Mutations in a minibinder against a DUF3862 protein

The target is a DUF3862 domain-containing protein from the Bacillus cereus group.

Target sequence: MTKAEFEQIQNDMTYEEVVQIIGSEGKLTSESTVADYTTKLYTWKCEGGLGANANITFQNNRVQSKTQFGLE

Starting binder sequence: MTLEELKELFREKMPDPVLEELLADPDYEAYFRAIITSPTAFQAARQRVMTKYLAELYEEEEEDLSEEAIARRQQFFVNLITYGTAAQRALQ

Structure prediction before any mutation:
Amino acid sequence: MTKAEFEQIQNDMTYEEVVQIIGSEGKLTSESTVADYTTKLYTWKCEGGLGANANITFQNNRVQSKTQFGLE
Amino acid sequence: MTLEELKELFREKMPDPVLEELLADPDYEAYFRAIITSPTAFQAARQRVMTKYLAELYEEEEEDLSEEAIARRQQFFVNLITYGTAAQRALQ
Repeated sequence: MTKAEFEQIQNDMTYEEVVQIIGSEGKLTSESTVADYTTKLYTWKCEGGLGANANITFQNNRVQSKTQFGLE
Repeated sequence: MTLEELKELFREKMPDPVLEELLADPDYEAYFRAIITSPTAFQAARQRVMTKYLAELYEEEEEDLSEEAIARRQQFFVNLITYGTAAQRALQ
């Protein structure tokens, strides 16, 4: 994932829309469901410094937040 | 429901030493308080703690966490957000 791709990701996008922007699947690193609410954390390896990555949190298949470390 | 009753519910549902670390932090206390306050307050507080938690997980200067420890903290994160959303909805 590039910095430009990360910046295009917006709240309420679906996972499928995010994959279209990035061009690859994320790694599902964590998931939780309580009642009708499911939260999924996906991680992408990113271009940039050593260990650069991005984390995108989805709730009910919609982007809730995004965080990055080391992107350029 | 009182803030302390809500905190005890989270201690029961998510028994983890990380929870006690968060409860000592004003930003996370504000998250729990927002659950019982209003949908608007909750949405803002949730966004703040989601960003803070993940940034701090990867920003550790004295990092000694294994891959398993990182995965456990990530799982705690999604549990915290999911239980918080469910609790806020139930109290609405």

All structures and changes in binding described here are computed predictions, not measurements.

1. Does a binder with L to S at position 54 and I to V at position 81 match, exceed or fall short of the starting design's predicted binding? It falls short, so both mutations are dropped. In binder helix 4, L54 rests against the target's L41 and T67, whereas serine hydrogen-bonds to T67 and loses L41. Position 81, in helix 5, only grazes the target either way. Lost nonpolar contact may be the cost, but neither mutation is tested alone.

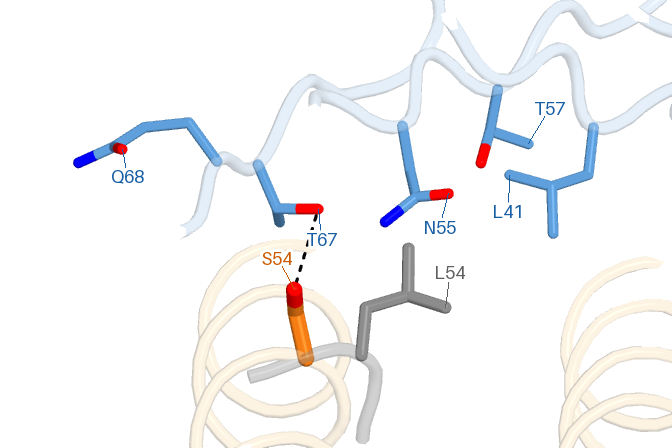
L to S at position 54 near target L41 and T67, with the old side chain gray, the new one orange and target residues blue. Only one of the repeated predictions is pictured each time, with dashes for its possible hydrogen bonds; the text follows the consensus of the predictions, so the two can differ.

2. Could L to R at position 54 and Q to M at position 74 give the binder a tighter hold? No, the predicted hold stays similar, and neither is kept. Arginine gives up the target's L41 but hydrogen-bonds to its N53 and N55, while methionine only brushes L41, where glutamine sat closely. The new polar bonds may offset the lost packing.

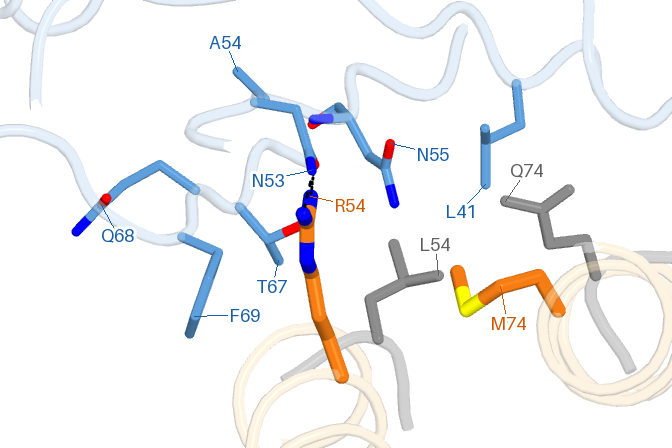
L to R at position 54 and Q to M at position 74, with target L41, N53, N55 and T67.

3. Do Q to R at position 74 and Q to K at position 75 reduce the binder's affinity? No, predicted affinity rises greatly, and this becomes the working design. Arginine keeps glutamine's contact with target L41 and also reaches T29. Lysine preserves a hydrogen bond to the backbone of target E31, and its own backbone now bonds to S30. Binder F77 also settles against target L41. Together, the mutations appear to seat helix 5 better on the target's strands.

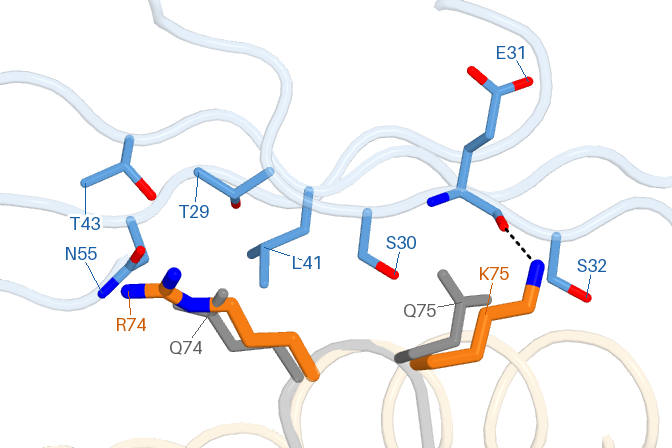
Q to R at position 74 and Q to K at position 75, with target T29, S30, E31 and L41.

4. Does Y to F at position 83 retain the working design's binding? No, predicted binding falls short, and tyrosine stays. Both rings lie against target V34, though binder I81 loses contact with target T39. The missing hydroxyl has no evident bonding partner, so the contacts leave the decline largely unexplained.

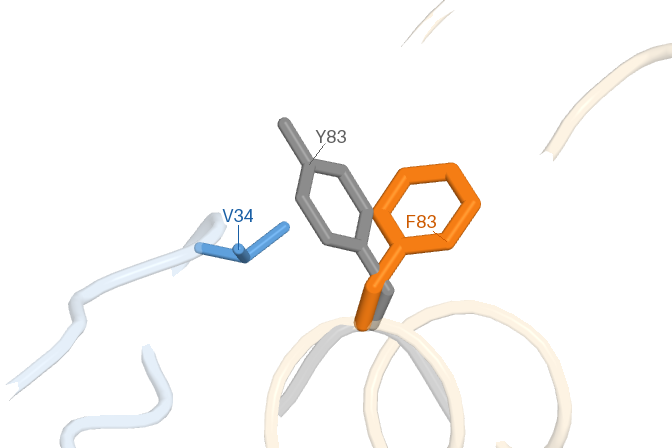
Y to F at position 83, beside target V34.

5. Could T to W at position 85 tighten the hold? No, the modelled hold is far looser, and threonine stays. Threonine fits against the target's Y37 and Q59 and hydrogen-bonds to Q59. Tryptophan touches both and reaches N60, but loses that bond, while binder K75 loses its bond to target S30. A bulky ring seems ill suited to a site served by a small hydroxyl.

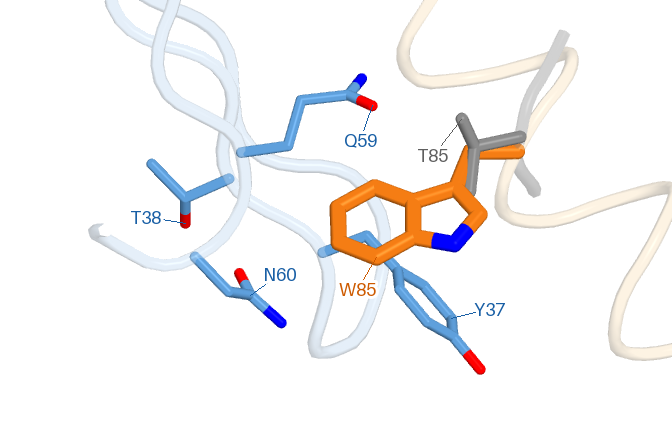
T to W at position 85, with target Y37, Q59 and N60.

6. Do L to I at position 54 and A to Y at position 86 reduce affinity? No, predicted affinity seems steady, and the pair is set aside. Isoleucine keeps leucine's contacts with target L41 and T67 and adds N55 and F69. Tyrosine extends alanine's contact with target V34 to A35 and Y37. Touching more of the surface brings no evident benefit here.

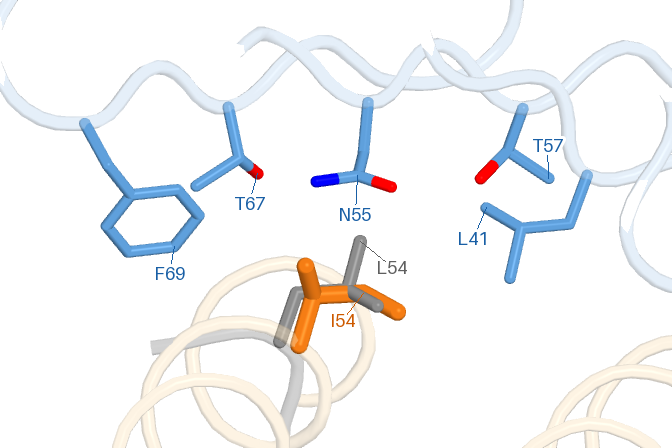
L to I at position 54, with target L41, N55, T67 and F69.

7. How does a variant with K to R at position 75 and T to K at position 82 compare with the working design? Its predicted binding falls far short, and it is discarded. No reliable bound arrangement emerges, so its contacts are unknown. Binder T82 normally nestles among target S32, T33, V34 and Y37 and hydrogen-bonds to T39. A long, charged lysine may not fit there, although disturbing binder K75's bonds could also contribute.

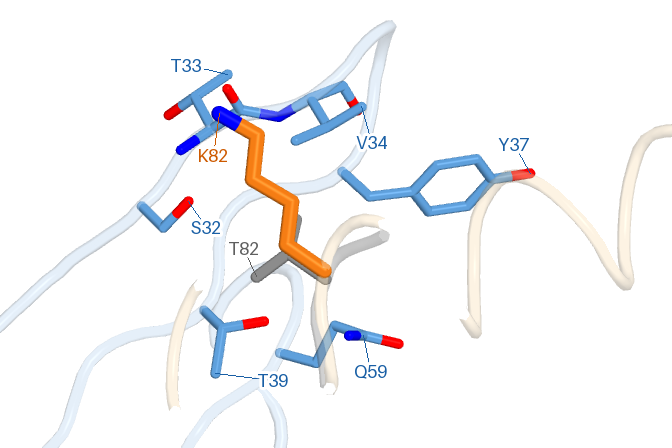
T to K at position 82, overlaid on the earlier design's pose, with target S32, V34, Y37 and T39.

8. Could K to L at position 75 and I to L at position 81 give a tighter hold? No, the computed hold stays similar, and neither is adopted. Binder L75 loses the bond to target E31 but keeps the one to S30, which uses the binder's backbone and so need not depend on lysine. Position 81 shifts its contact from target T39 to T57.

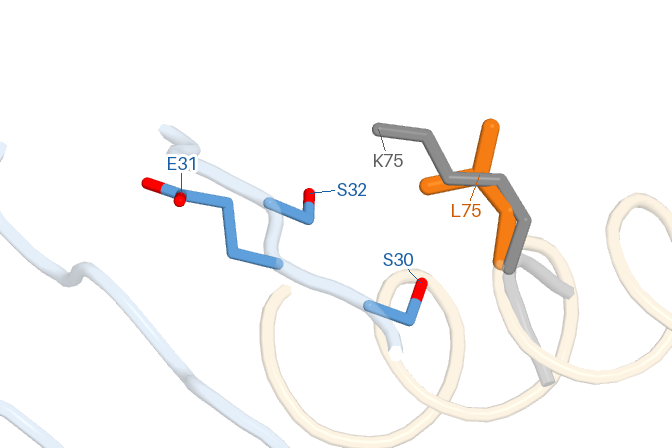
K to L at position 75, with target S30, E31 and S32.

9. Do K to E at position 13 and T to I at position 85 reduce affinity? Yes, predicted affinity drops sharply, and both are rejected. Position 13, in binder helix 1, has no lasting target contact in either form. Isoleucine still touches target Y37 and Q59 but lacks the hydroxyl that bonds to Q59. This echoes round 5, though an effect of the charge reversal cannot be excluded.

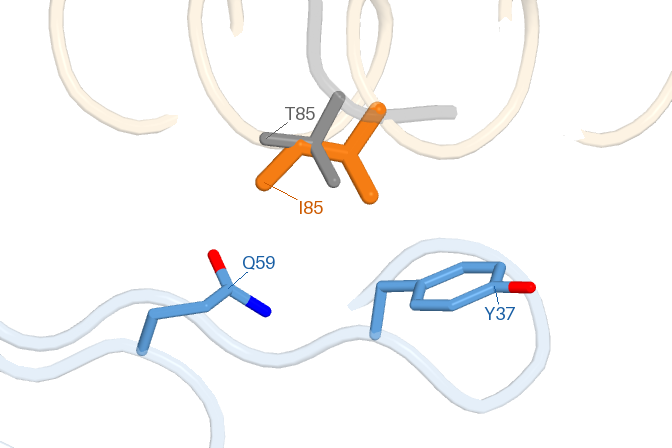
T to I at position 85, with target Y37 and Q59.

10. Does V to M at position 78 match, exceed or fall short of the working design's predicted binding? It falls far short, so valine stays. Valine sits against target S30, E31, S32 and T39. Methionine leaves the first three for K40 and L41, and binder K75's bond to target S30 disappears. The longer side chain probably disrupts the close fit of helix 5 against that strand.

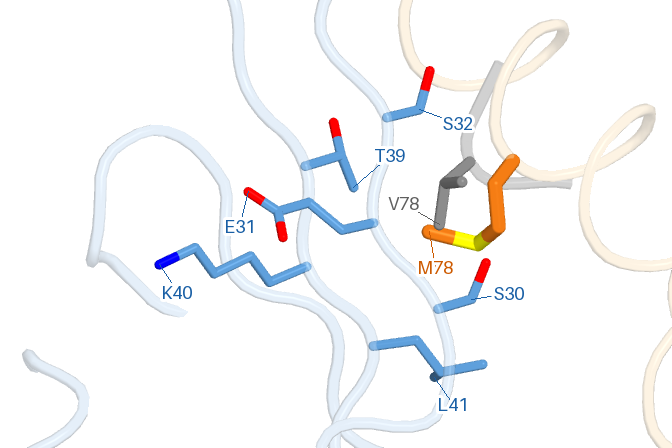
V to M at position 78, with target S30 to S32 and T39 to L41.

11. Could A to W at position 86 strengthen the hold? No, the predicted hold is much the same, and alanine stays. Tryptophan keeps the contact with target V34 and adds Y37, while binder R46 loses its bond to target Q64. As in round 6, this position seems to have room for a ring without needing one.

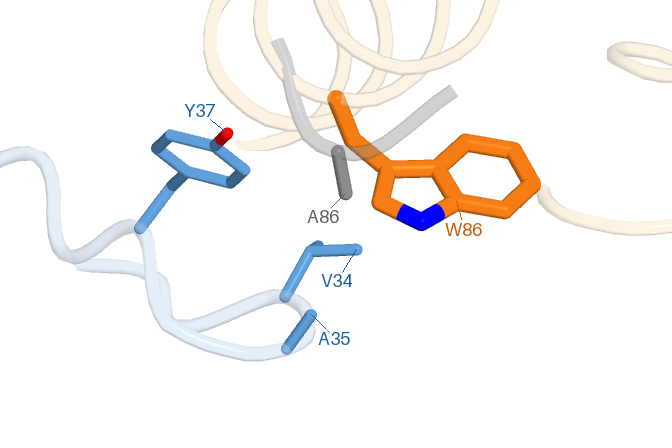
A to W at position 86, with target V34, A35 and Y37.

12. Does Y to L at position 58 reduce affinity? No, computed affinity seems steady, and the working design is unchanged. The helix 4 tyrosine lies against target N53 and F69, which leucine only skims, while binder E62 gains contact with F69. The tyrosine ring appears dispensable.

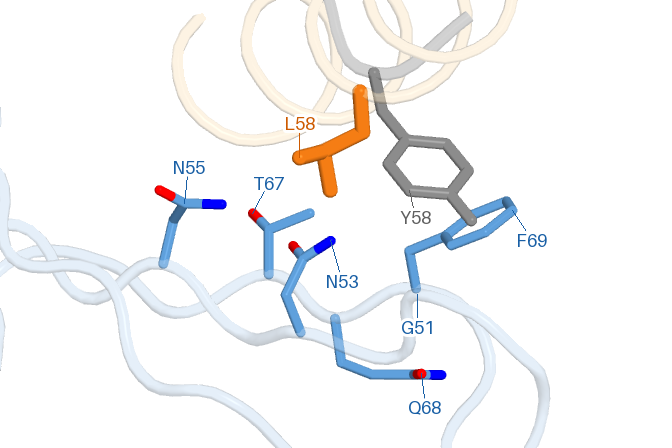
Y to L at position 58, with target N53, N55 and F69.

13. Does R to V at position 89 retain the working design's binding? No, predicted binding falls far short, and arginine stays. In helix 5, R89 lies against target Y37 and hydrogen-bonds to it. The variant cannot be placed reliably on the target, plausibly because short, nonpolar valine supplies neither the reach nor the bond.

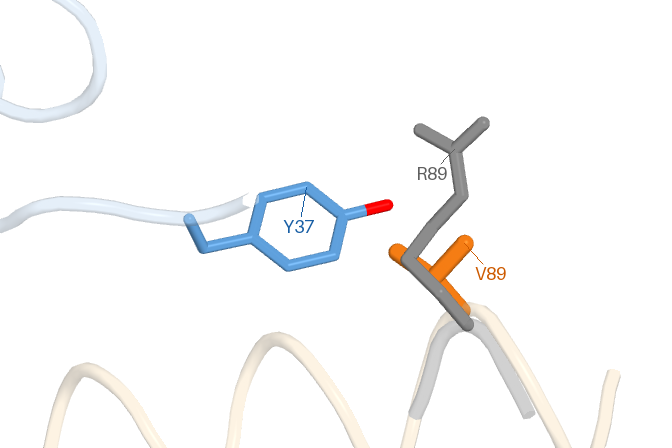
R to V at position 89, overlaid on the earlier design's pose, with target Y37.

14. Could Y to N at position 58 give the binder a tighter hold? Yes, a tighter hold is predicted, and the mutation joins the working design. Asparagine keeps tyrosine's contact with target F69 and turns the contact with N53 into a hydrogen bond. Since leucine brings no gain here, the benefit probably comes from the polar amide more than from smaller size.

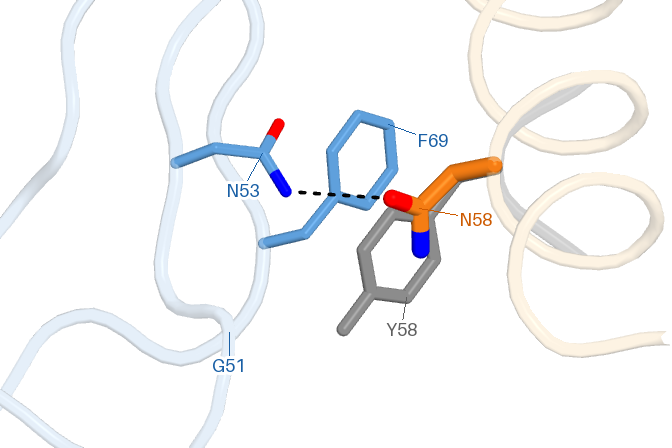
Y to N at position 58, with target G51, N53 and F69.

15. Does R to T at position 46 reduce affinity? No, predicted affinity seems steady, and arginine is retained. The shorter threonine, in helix 4, loses arginine's hydrogen bond to target Q64. Among other shifts, binder Q43 and Q47 gain bonds to the target backbone at Q64 and K66 respectively, which may compensate.

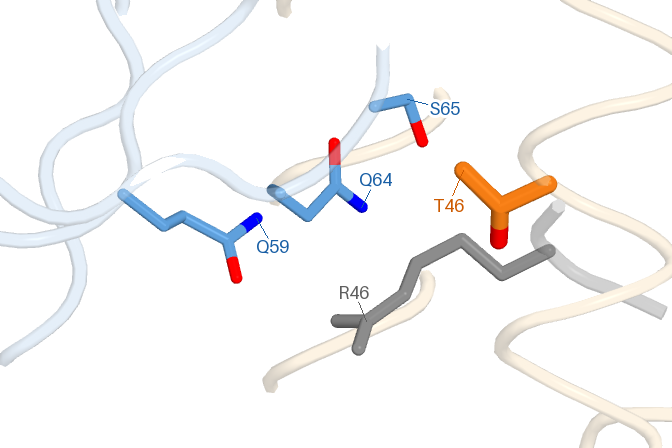
R to T at position 46, with target Q59, Q64 and S65.

16. Does K to Q at position 75 match, exceed or fall short of the working design's predicted binding? It falls short, so lysine stays. Glutamine still bonds to the backbone of target E31, but the binder's backbone bond to target S30 is lost. This reversal isolates part of round 3 and suggests that lysine helps by favoring the S30 bond, which leucine also preserves in round 8.

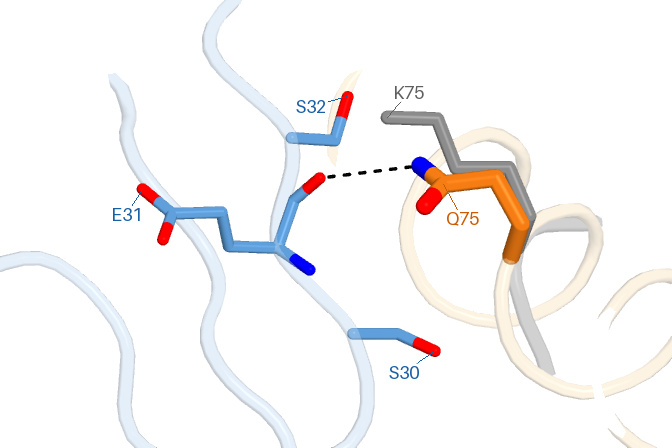
K to Q at position 75, with target S30, E31 and S32.

17. Could A to Y at position 55 tighten the hold? No, the modelled hold stays similar, and alanine remains. Either side chain reaches from helix 4 to target F69, so the ring finds no new partner. Binder N58 loses its bond to target N53, and the contacts do not explain why that carries no clear cost.

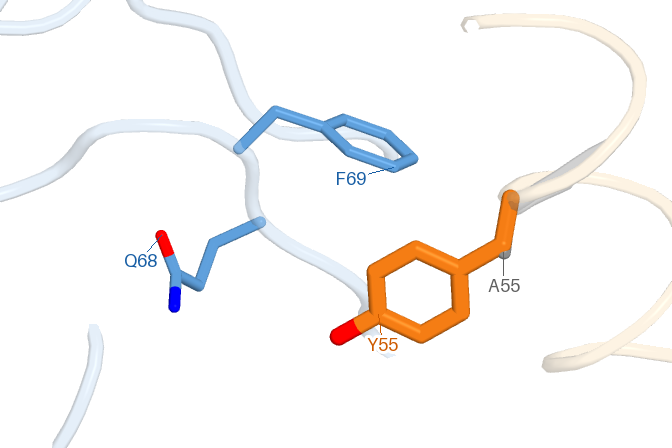
A to Y at position 55, with target Q68 and F69.

18. Do R to L at position 74 and R to Y at position 89 reduce affinity? Yes, predicted affinity falls steeply, and both arginines stay. Leucine only grazes target T29 and L41, where arginine made close contact, and binder L54 and F77 lose L41 too. Tyrosine, like the arginine it replaces, touches target Y37. Uncovering L41 is a plausible cause, but neither mutation can be blamed alone.

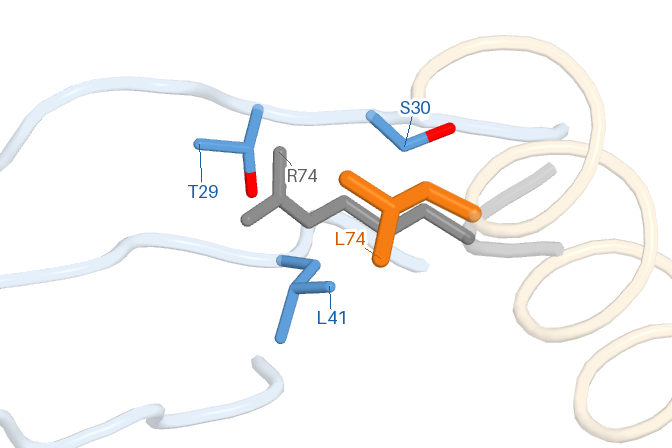
R to L at position 74, with target T29, S30 and L41.

The best design carries Y to N at position 58, Q to R at position 74 and Q to K at position 75, and is predicted to bind far better than the starting design.

Final binder sequence: MTLEELKELFREKMPDPVLEELLADPDYEAYFRAIITSPTAFQAARQRVMTKYLAELNEEEEEDLSEEAIARRRKFFVNLITYGTAAQRALQ

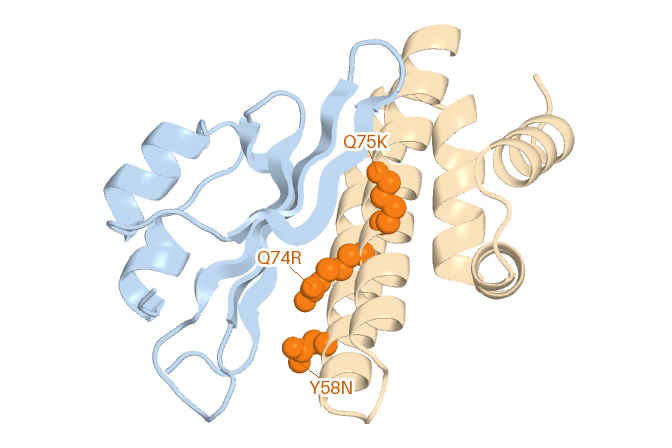
The final complex, with the target pale blue, the binder pale orange and side chains that differ from the start as orange spheres.

The predictions favor a binder whose helix 5 lies closely against the target's strands. On the binder, that means a compact valine at 78, small hydroxyl-bearing threonines at 85 and probably 82, and tyrosine over phenylalanine at 83. Long side chains flank these: lysine at 75, with its backbone bonded to target S30, arginine at 89 against target Y37, and probably arginine at 74 across target T29 and L41. In helix 4, the predictions favor a small amide at 58 facing target N53, while positions 46 and 55 tolerate the substitutions tried.

The changes to avoid, by these predictions, are lengthening 78, putting a bulky or nonpolar residue at 85, and shortening 89 to valine. Larger rings at 55 or 86 are accommodated but bring no expected gain in binding.